# Nanobody variants against ribosomal protein uS17

The target is small ribosomal subunit protein uS17 from the Patescibacteria group.

Target sequence: MTTTNSSKRTDVRRSLIGTVTSNAMAKTIVVRVERMVQHPKYGKTYMVSKKYKAHDAEGKARLGDVVEIQETRPLSADKRWRYIKTITENK

Starting nanobody, numbered sequentially along the chain: QVQLVESGGGLVQAGASLRLSCAASGSISDASGYLMGWYRQAPGKQRELVAAILILSGITNYADSVKGRFTISRDRAKNMVYLQMNSLKPEDTAVYYCNFIGTRDGRREESWGQGTQVTVSS

Predicted complex (target, then binder):
Amino acid sequence: MTTTNSSKRTDVRRSLIGTVTSNAMAKTIVVRVERMVQHPKYGKTYMVSKKYKAHDAEGKARLGDVVEIQETRPLSADKRWRYIKTITENK
Amino acid sequence: QVQLVESGGGLVQAGASLRLSCAASGSISDASGYLMGWYRQAPGKQRELVAAILILSGITNYADSVKGRFTISRDRAKNMVYLQMNSLKPEDTAVYYCNFIGTRDGRREESWGQGTQVTVSS
């Protein structure tokens, strides 16, 4: 990696936990992560979600699994996360 | 940090029911990826997942050995998770632990309760 590798900035690698919503692409999963957000003007709390692409080199994650993903160096334009482990399997 | 307190364990006969409760408190309002669940550990065995629920969406997951007999549910307003255990078998005897997993500012958090004993006599 040359001069632009942000993974070498000594930041603690960030983790996310969410549900696998797609594993259609080879070695790539889509993970939906949910959070509570407080509206800055009205003060009420509401739920939002965001989808993240993650690298799953060994193809371990299955649709509906709850997984942990971790920030990594960019593997592609849209893929900055990697699969770490399955927390609960969708059976 | 999230604190967890279990209740509802006890000694029952095979075929009976029990309801476990887990109260979550502490700094949970800004966590994401809110997964809560129940694990159990019998003497000499590894801790195993029993049931889990994503608190925000309500999506559930169960171990094969408990499907159809156990039901996990939550009350988001009270920060409570419940495990309804029906048709109990001696094989369900274990210490049951409530578990929380989530992230805050990208940092993974995990909390465990101290456990509640469930004993099912034949």

All structures and outcomes here come from computational prediction, not from experiment.

## 1. Gly102→Glu/Gly106→Ser

Under Gly102→Glu/Gly106→Ser, the binder's predicted affinity moves downward. Both positions are in CDR3. Glu102 only grazes target Ile17, as glycine does. Ser106 rests against target Arg14 but loses the backbone hydrogen bond that Gly106 makes with target Ser15, and binder Ile101 leaves target Ile87. The lost bond is a plausible cause, though neither swap is isolated.

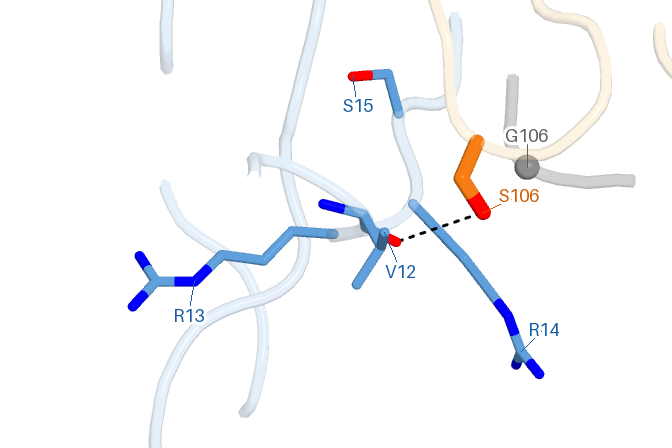
Gly106→Ser near target Arg14 and Ser15, with the old side chain gray, the new one orange and target residues blue. The close-ups each come from a single predicted structure, whose polar contacts are dashed; the text follows the consensus of the predictions, so the two can differ.

## 2. Ile101→Leu/Gly106→Asp

Predicted binding after Ile101→Leu/Gly106→Asp is on par with that of the parent sequence, which stays in place. In CDR3, Leu101 keeps isoleucine's contacts with target Ile17 and Ile87. Asp106 trades the Ser15 bond for a salt bridge with target Arg14. Binder Thr103 gains a hydrogen bond to the Ser15 backbone but leaves target Leu16 and Ile17. Gains and losses may cancel.

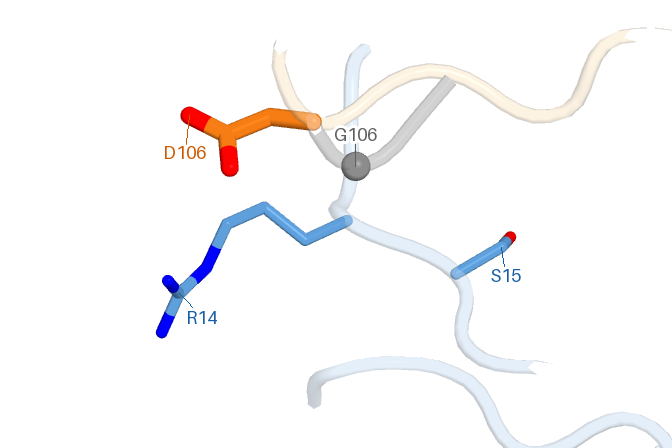
Gly106→Asp beside target Arg14 and Ser15.

## 3. Ser57→Asn/Arg108→Glu

Introduce Ser57→Asn/Arg108→Glu and what you get is a predicted decline in binding. In CDR2, Ser57 hydrogen-bonds to target Glu34, whereas Asn57 lies against target Ile17. In CDR3, Arg108 forms a salt bridge with target Glu68, while Glu108 finds no stable partner, as might be expected of an acid facing another acid. The nanobody adopts a different pose, and either swap could be responsible.

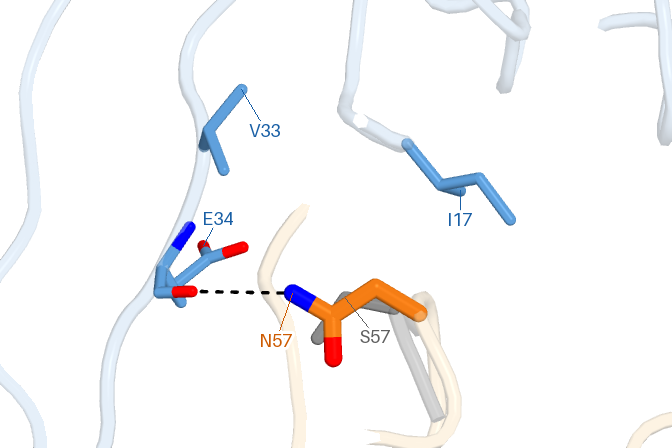
Ser57→Asn with target Ile17, Val33 and Glu34, the old binder superimposed on the new pose.

## 4. Asn61→Ser

Under Asn61→Ser, modelled affinity does not move. This CDR2 residue keeps its hydrogen bond to the backbone of target Glu89 and adds contact with target Thr88. Either small polar side chain seems adequate, and the parent retains asparagine.

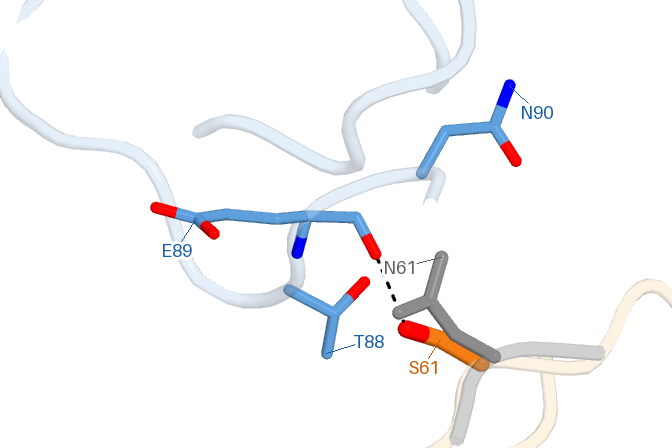
Asn61→Ser beside target Thr88, Glu89 and Asn90.

## 5. Ile101→Gln

Predicted binding after Ile101→Gln is better than that of the parent sequence. Isoleucine sits against target Ile17 and Ile87, while glutamine only brushes them. Elsewhere, binder Arg108 gains contact with Ile17, and framework Lys67 with target Lys91. Glutamine may let its neighbors settle more favorably, since its own contacts do not explain the gain. This variant becomes the parent.

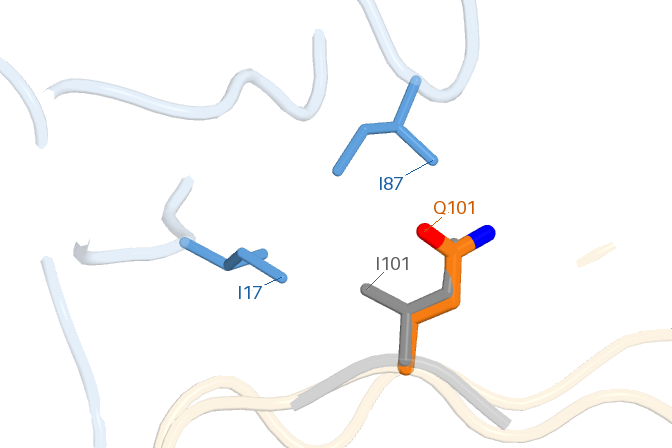
Ile101→Gln beside target Ile17 and Ile87.

## 6. Tyr34→Phe/Leu35→Met

Introduce Tyr34→Phe/Leu35→Met in CDR1 and the predicted result is weaker binding. Phe34 loses tyrosine's faint contact with target Met36. Met35 reaches target Val66 and Thr88 as well as Ile87, which leucine already touches, while binder Lys67 loses its packing against target Lys91. The wider reach brings no net benefit, and the cost cannot be assigned to one swap.

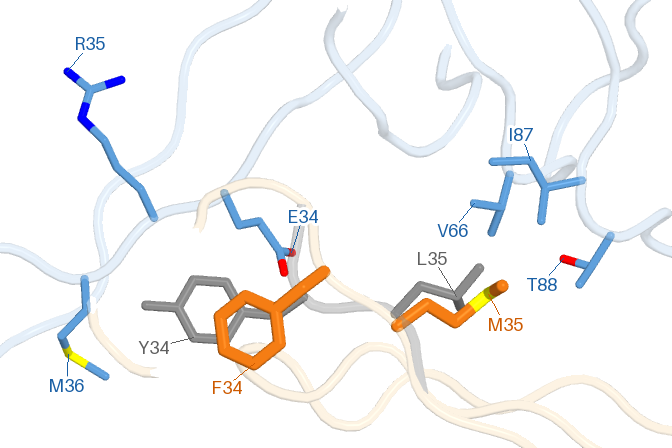
Leu35→Met and Tyr34→Phe with target Glu34, Met36, Val66, Ile87 and Thr88.

## 7. Gly106→Arg

Under Gly106→Arg, computed affinity moves downward. The backbone bond to target Ser15 disappears, and the new positive charge lies against the likewise positive target Arg14. Binder Asp105 loses a hydrogen bond to Arg14, and binder Thr103 and Arg108 both leave target Ile17. Charge repulsion may add to a broader disturbance of CDR3.

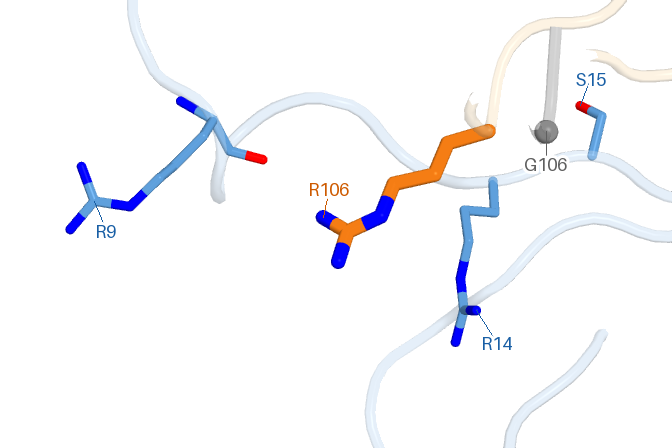
Gly106→Arg near target Arg9, Arg14 and Ser15.

## 8. Ser57→Thr

Modelled binding after Ser57→Thr matches that of the parent sequence. Threonine rests against target Glu34 without the hydrogen bond made by serine's backbone, and binder Leu56 loses contact with target Met47. A small hydroxyl side chain appears to be tolerated, but the swap is not kept.

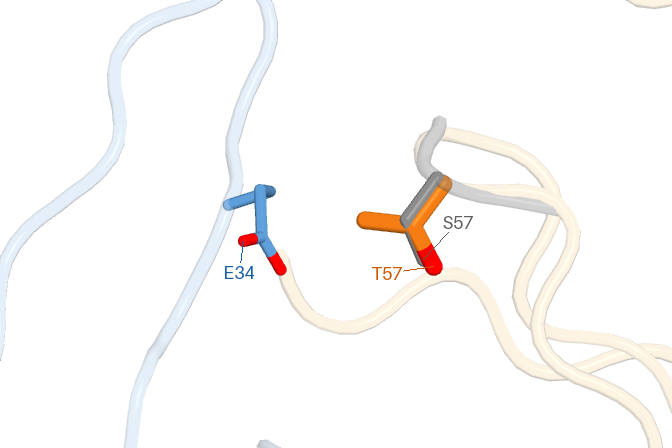
Ser57→Thr beside target Glu34.

## 9. Ser32→Asp/Gly102→Ser

Introduce Ser32→Asp/Gly102→Ser and what you get is a predicted improvement in binding. In CDR1, Ser32 simply touches target Arg35. Asp32 adds a salt bridge with it and also contacts target Leu16 and Val33. Ser102, like glycine, only skims target Ile17. The contacts point toward the new acid, although the swaps are not tested separately. Both enter the parent sequence.

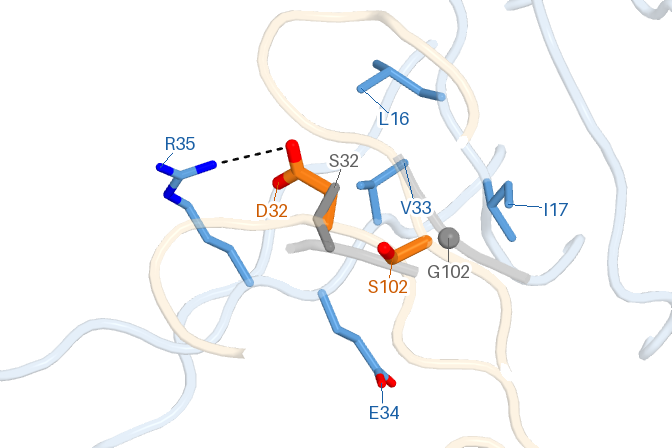
Ser32→Asp and Gly102→Ser with target Leu16, Ile17, Val33 and Arg35.

## 10. Ser102→Pro/Gly106→Arg

Under Ser102→Pro/Gly106→Arg, predicted affinity drops sharply. Pro102 remains at the edge of target Ile17, and Arg106 grazes target Ser15 without the backbone bond. The pose shifts: binder Gln101, Thr103 and Arg104 gain contacts with target Leu16 or Ile17, but binder Asp32 loses its packing against target Leu16, Val33 and Arg35. Restricting the CDR3 backbone may reposition the nanobody at CDR1's expense.

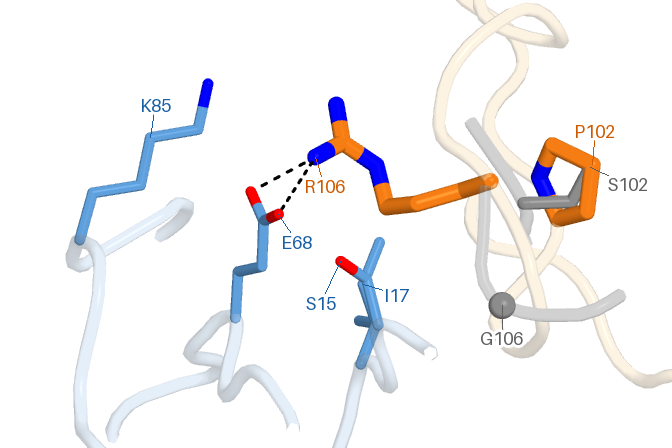
Gly106→Arg and Ser102→Pro with target Ser15, Ile17, Glu68 and Lys85, the old binder superimposed on the new pose.

## 11. Gly106→Glu

Predicted binding after Gly106→Glu is far worse than that of the parent sequence. Glutamate forms a salt bridge with target Arg14 but gives up the backbone bond to target Ser15. Binder Thr103 picks up a hydrogen bond to the Ser15 backbone and leaves target Ile17. Complementary charge evidently does not make up for removing glycine in this parent.

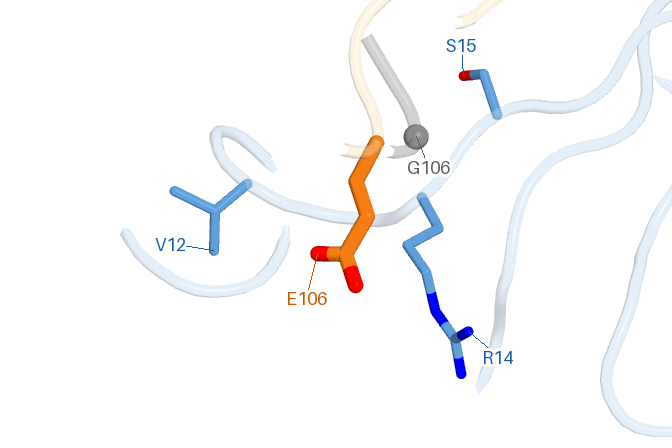
Gly106→Glu near target Val12, Arg14 and Ser15.

## 12. Gly106→Leu

Introduce Gly106→Leu and the prediction is a large decline in binding. Leucine lies against target Arg14, and the backbone bond to target Ser15 is again missing. Since an uncharged residue also loses it, the likely issue is backbone geometry: glycine can adopt conformations that are strained for residues with side chains.

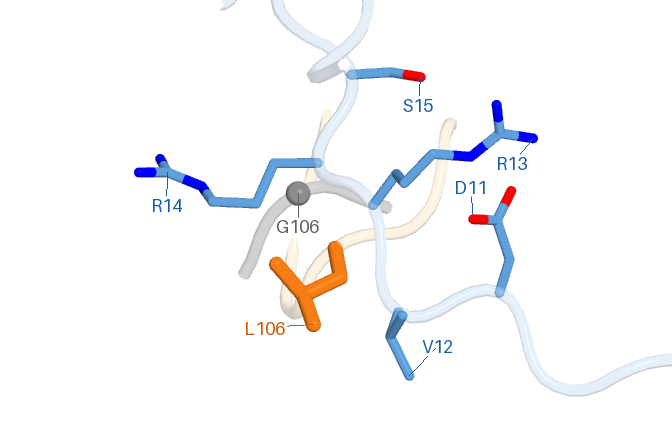
Gly106→Leu beside target Asp11 through Ser15.

## 13. Leu35→Ile/Asp105→Pro

Under Leu35→Ile/Asp105→Pro, modelled affinity falls steeply. In the parent, Leu35 sits against target Val66 and Ile87, and CDR3 Asp105 lightly touches target Arg14. The variant cannot be placed reliably on the target, so its contacts are unknown. Isoleucine's branching near the backbone could spoil the hydrophobic fit, or proline could distort the loop next to binder Gly106.

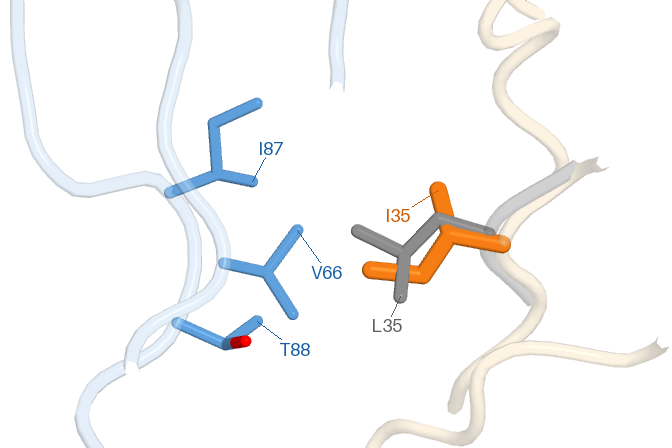
Leu35→Ile with target Val66, Ile87 and Thr88, the variant superimposed on the earlier design's pose.

## 14. Ala31→Gly

Computed binding after Ala31→Gly is level with that of the parent sequence. In CDR1, alanine makes only glancing contact with target Glu34, Arg35 and Met36. Glycine forms a backbone hydrogen bond with Met36, whose benefit may be offset by greater loop flexibility. The parent keeps alanine.

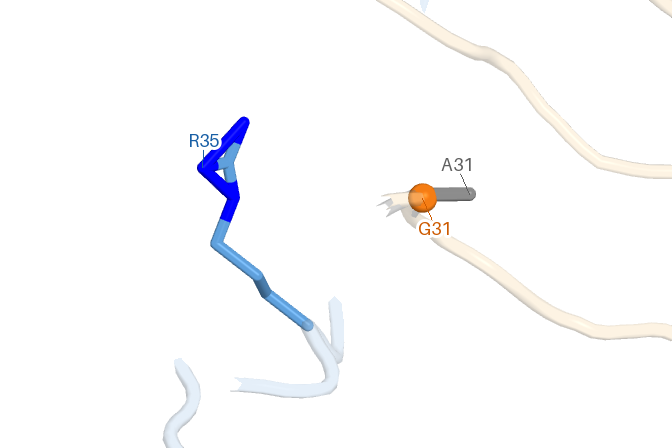
Ala31→Gly beside target Arg35.

## 15. Gly106→Asp

Introduce Gly106→Asp alone and predicted binding declines heavily. The salt bridge with target Arg14 replaces the bond to target Ser15, and the pose shifts. Binder Thr103 leaves target Leu16 and Ile17, and binder Asp32 leaves target Val33. The same swap is tolerated in variant 2, alongside Leu101 in an earlier parent, so its cost seems to depend on the surrounding sequence.

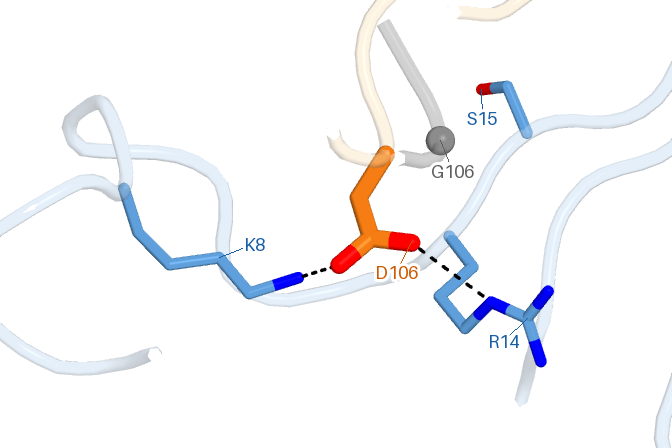
Gly106→Asp near target Lys8, Arg14 and Ser15.

## 16. Ser57→Lys/Gly106→Tyr

Under Ser57→Lys/Gly106→Tyr, predicted affinity moves far downward. In place of serine's hydrogen bond to target Glu34, Lys57 bonds to the backbones of target Ile17 and Glu34 and lies against Ile17. Tyr106 loses the bond to target Ser15 and has no lasting contact. These larger residues come with a different pose, and the loss of glycine alone could account for the decline.

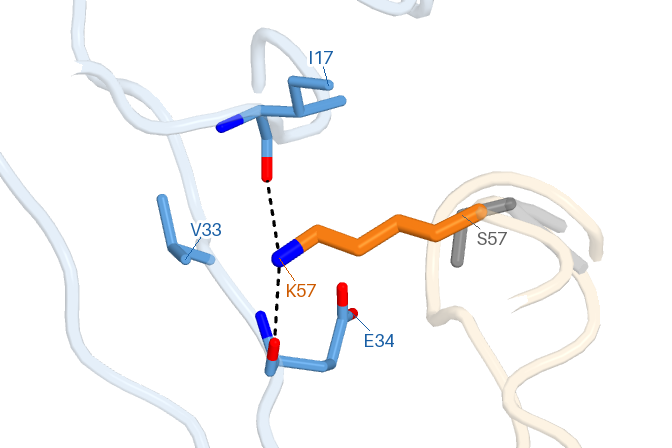
Ser57→Lys with target Ile17, Val33 and Glu34, the old binder superimposed on the new pose.

## 17. Thr103→Val

Modelled binding after Thr103→Val is worse than that of the parent sequence. Valine has nearly the same shape and keeps this CDR3 position's contacts with target Ser15, Leu16 and Ile17, though binder Asp32 loses touch with Leu16. Threonine's hydroxyl may be better suited to lying beside the target's polar backbone, but the contacts offer no clear explanation.

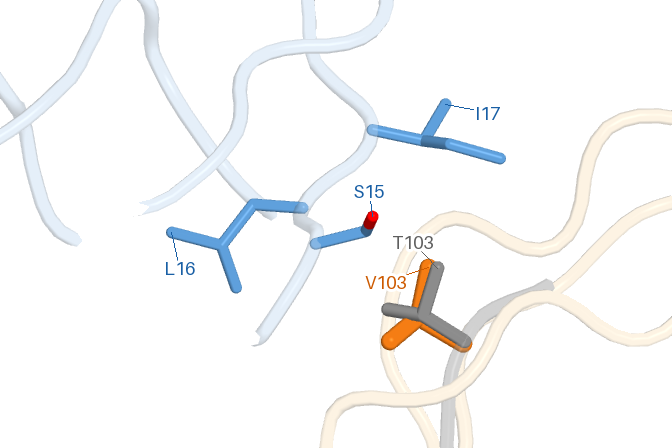
Thr103→Val beside target Ser15, Leu16 and Ile17.

## 18. Ser57→Glu

Introduce Ser57→Glu and what you get is a predicted loss in binding. Glutamate forms a salt bridge with target Arg32, but replaces serine's hydrogen bond to target Glu34 with a close approach of negative charges. Framework Asp64 also loses contact with target Lys91. The repulsion and lost contacts probably outweigh the new bridge.

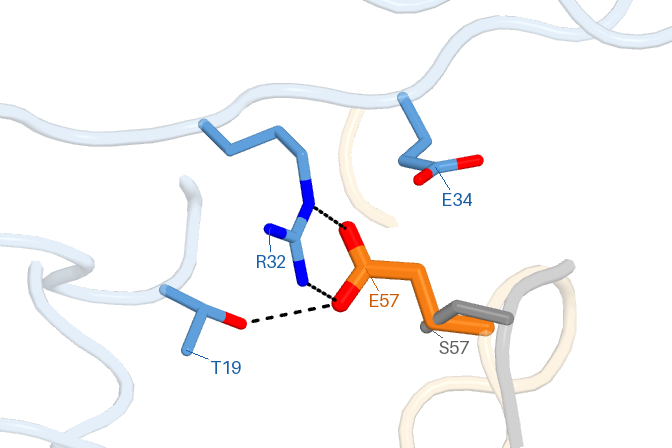
Ser57→Glu near target Thr19, Arg32 and Glu34.

## 19. Ala31→Gly/Asp32→Glu

Under Ala31→Gly/Asp32→Glu, predicted affinity moves upward, and both swaps are kept. Gly31 only brushes target Glu34, Arg35 and Met36, as alanine does. Glu32 retains contact with target Leu16, Val33 and Arg35, although the salt bridge is no longer seen. The contacts leave the gain unexplained. Gly31 alone is neutral in variant 14, which suggests that the longer acid helps, either by itself or together with a more flexible neighbor.

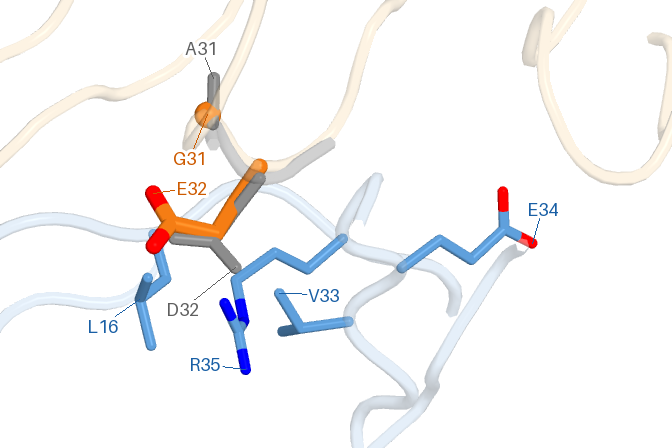
Asp32→Glu and Ala31→Gly with target Leu16, Val33, Glu34 and Arg35.

## Final design

Variant 19 is the best overall. Relative to the start it carries Ala31→Gly/Ser32→Glu/Ile101→Gln/Gly102→Ser. Its predicted binding is far better, and its interface is modelled with confidence.

Final sequence: QVQLVESGGGLVQAGASLRLSCAASGSISDGEGYLMGWYRQAPGKQRELVAAILILSGITNYADSVKGRFTISRDRAKNMVYLQMNSLKPEDTAVYYCNFQSTRDGRREESWGQGTQVTVSS

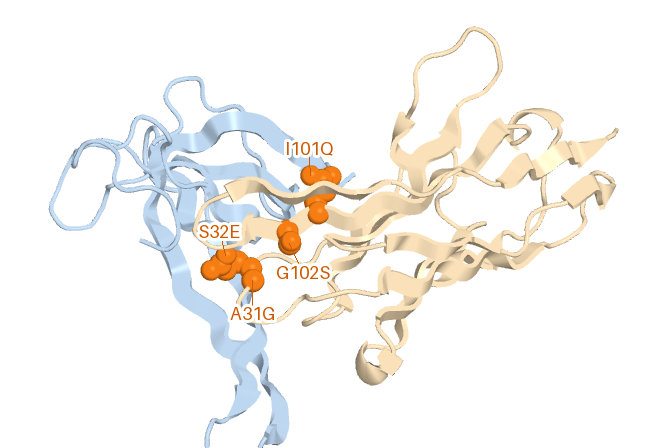
The whole final complex, with the target pale blue, the binder pale orange and side chains that differ from the start shown as orange spheres.

## What this target wants

The predictions favor backbone pairing with the target's strands: binder Gly106 with target Ser15, and binder Gly33 with target Glu34. Position 106 is the clearest constraint. Every replacement loses the Ser15 bond and none improves predicted binding, even with a salt bridge to target Arg14.

Among binder side chains, they favor an acid at 32 beside target Arg35, best as glutamate following Gly31. Threonine is preferred to valine at 103, along target Ser15 to Ile17, and glutamine to isoleucine at 101. Position 57 suits a small hydroxyl residue facing target Glu34, and position 61 accepts asparagine or serine near target Thr88 and Glu89.

The modelled interface also rests on binder Leu35 and Leu54 at the hydrophobic patch around target Val66, Leu56 against target Met36 and Met47, and Arg108 paired with target Glu68. None of these is swapped on its own, so their individual value remains an inference.

The predictions argue against side chains at binder position 106 and an acid at 57. With less certainty, because the evidence comes from paired swaps, they also disfavor proline at 102 or 105, charge reversal at 108, and changes to Tyr34 and Leu35.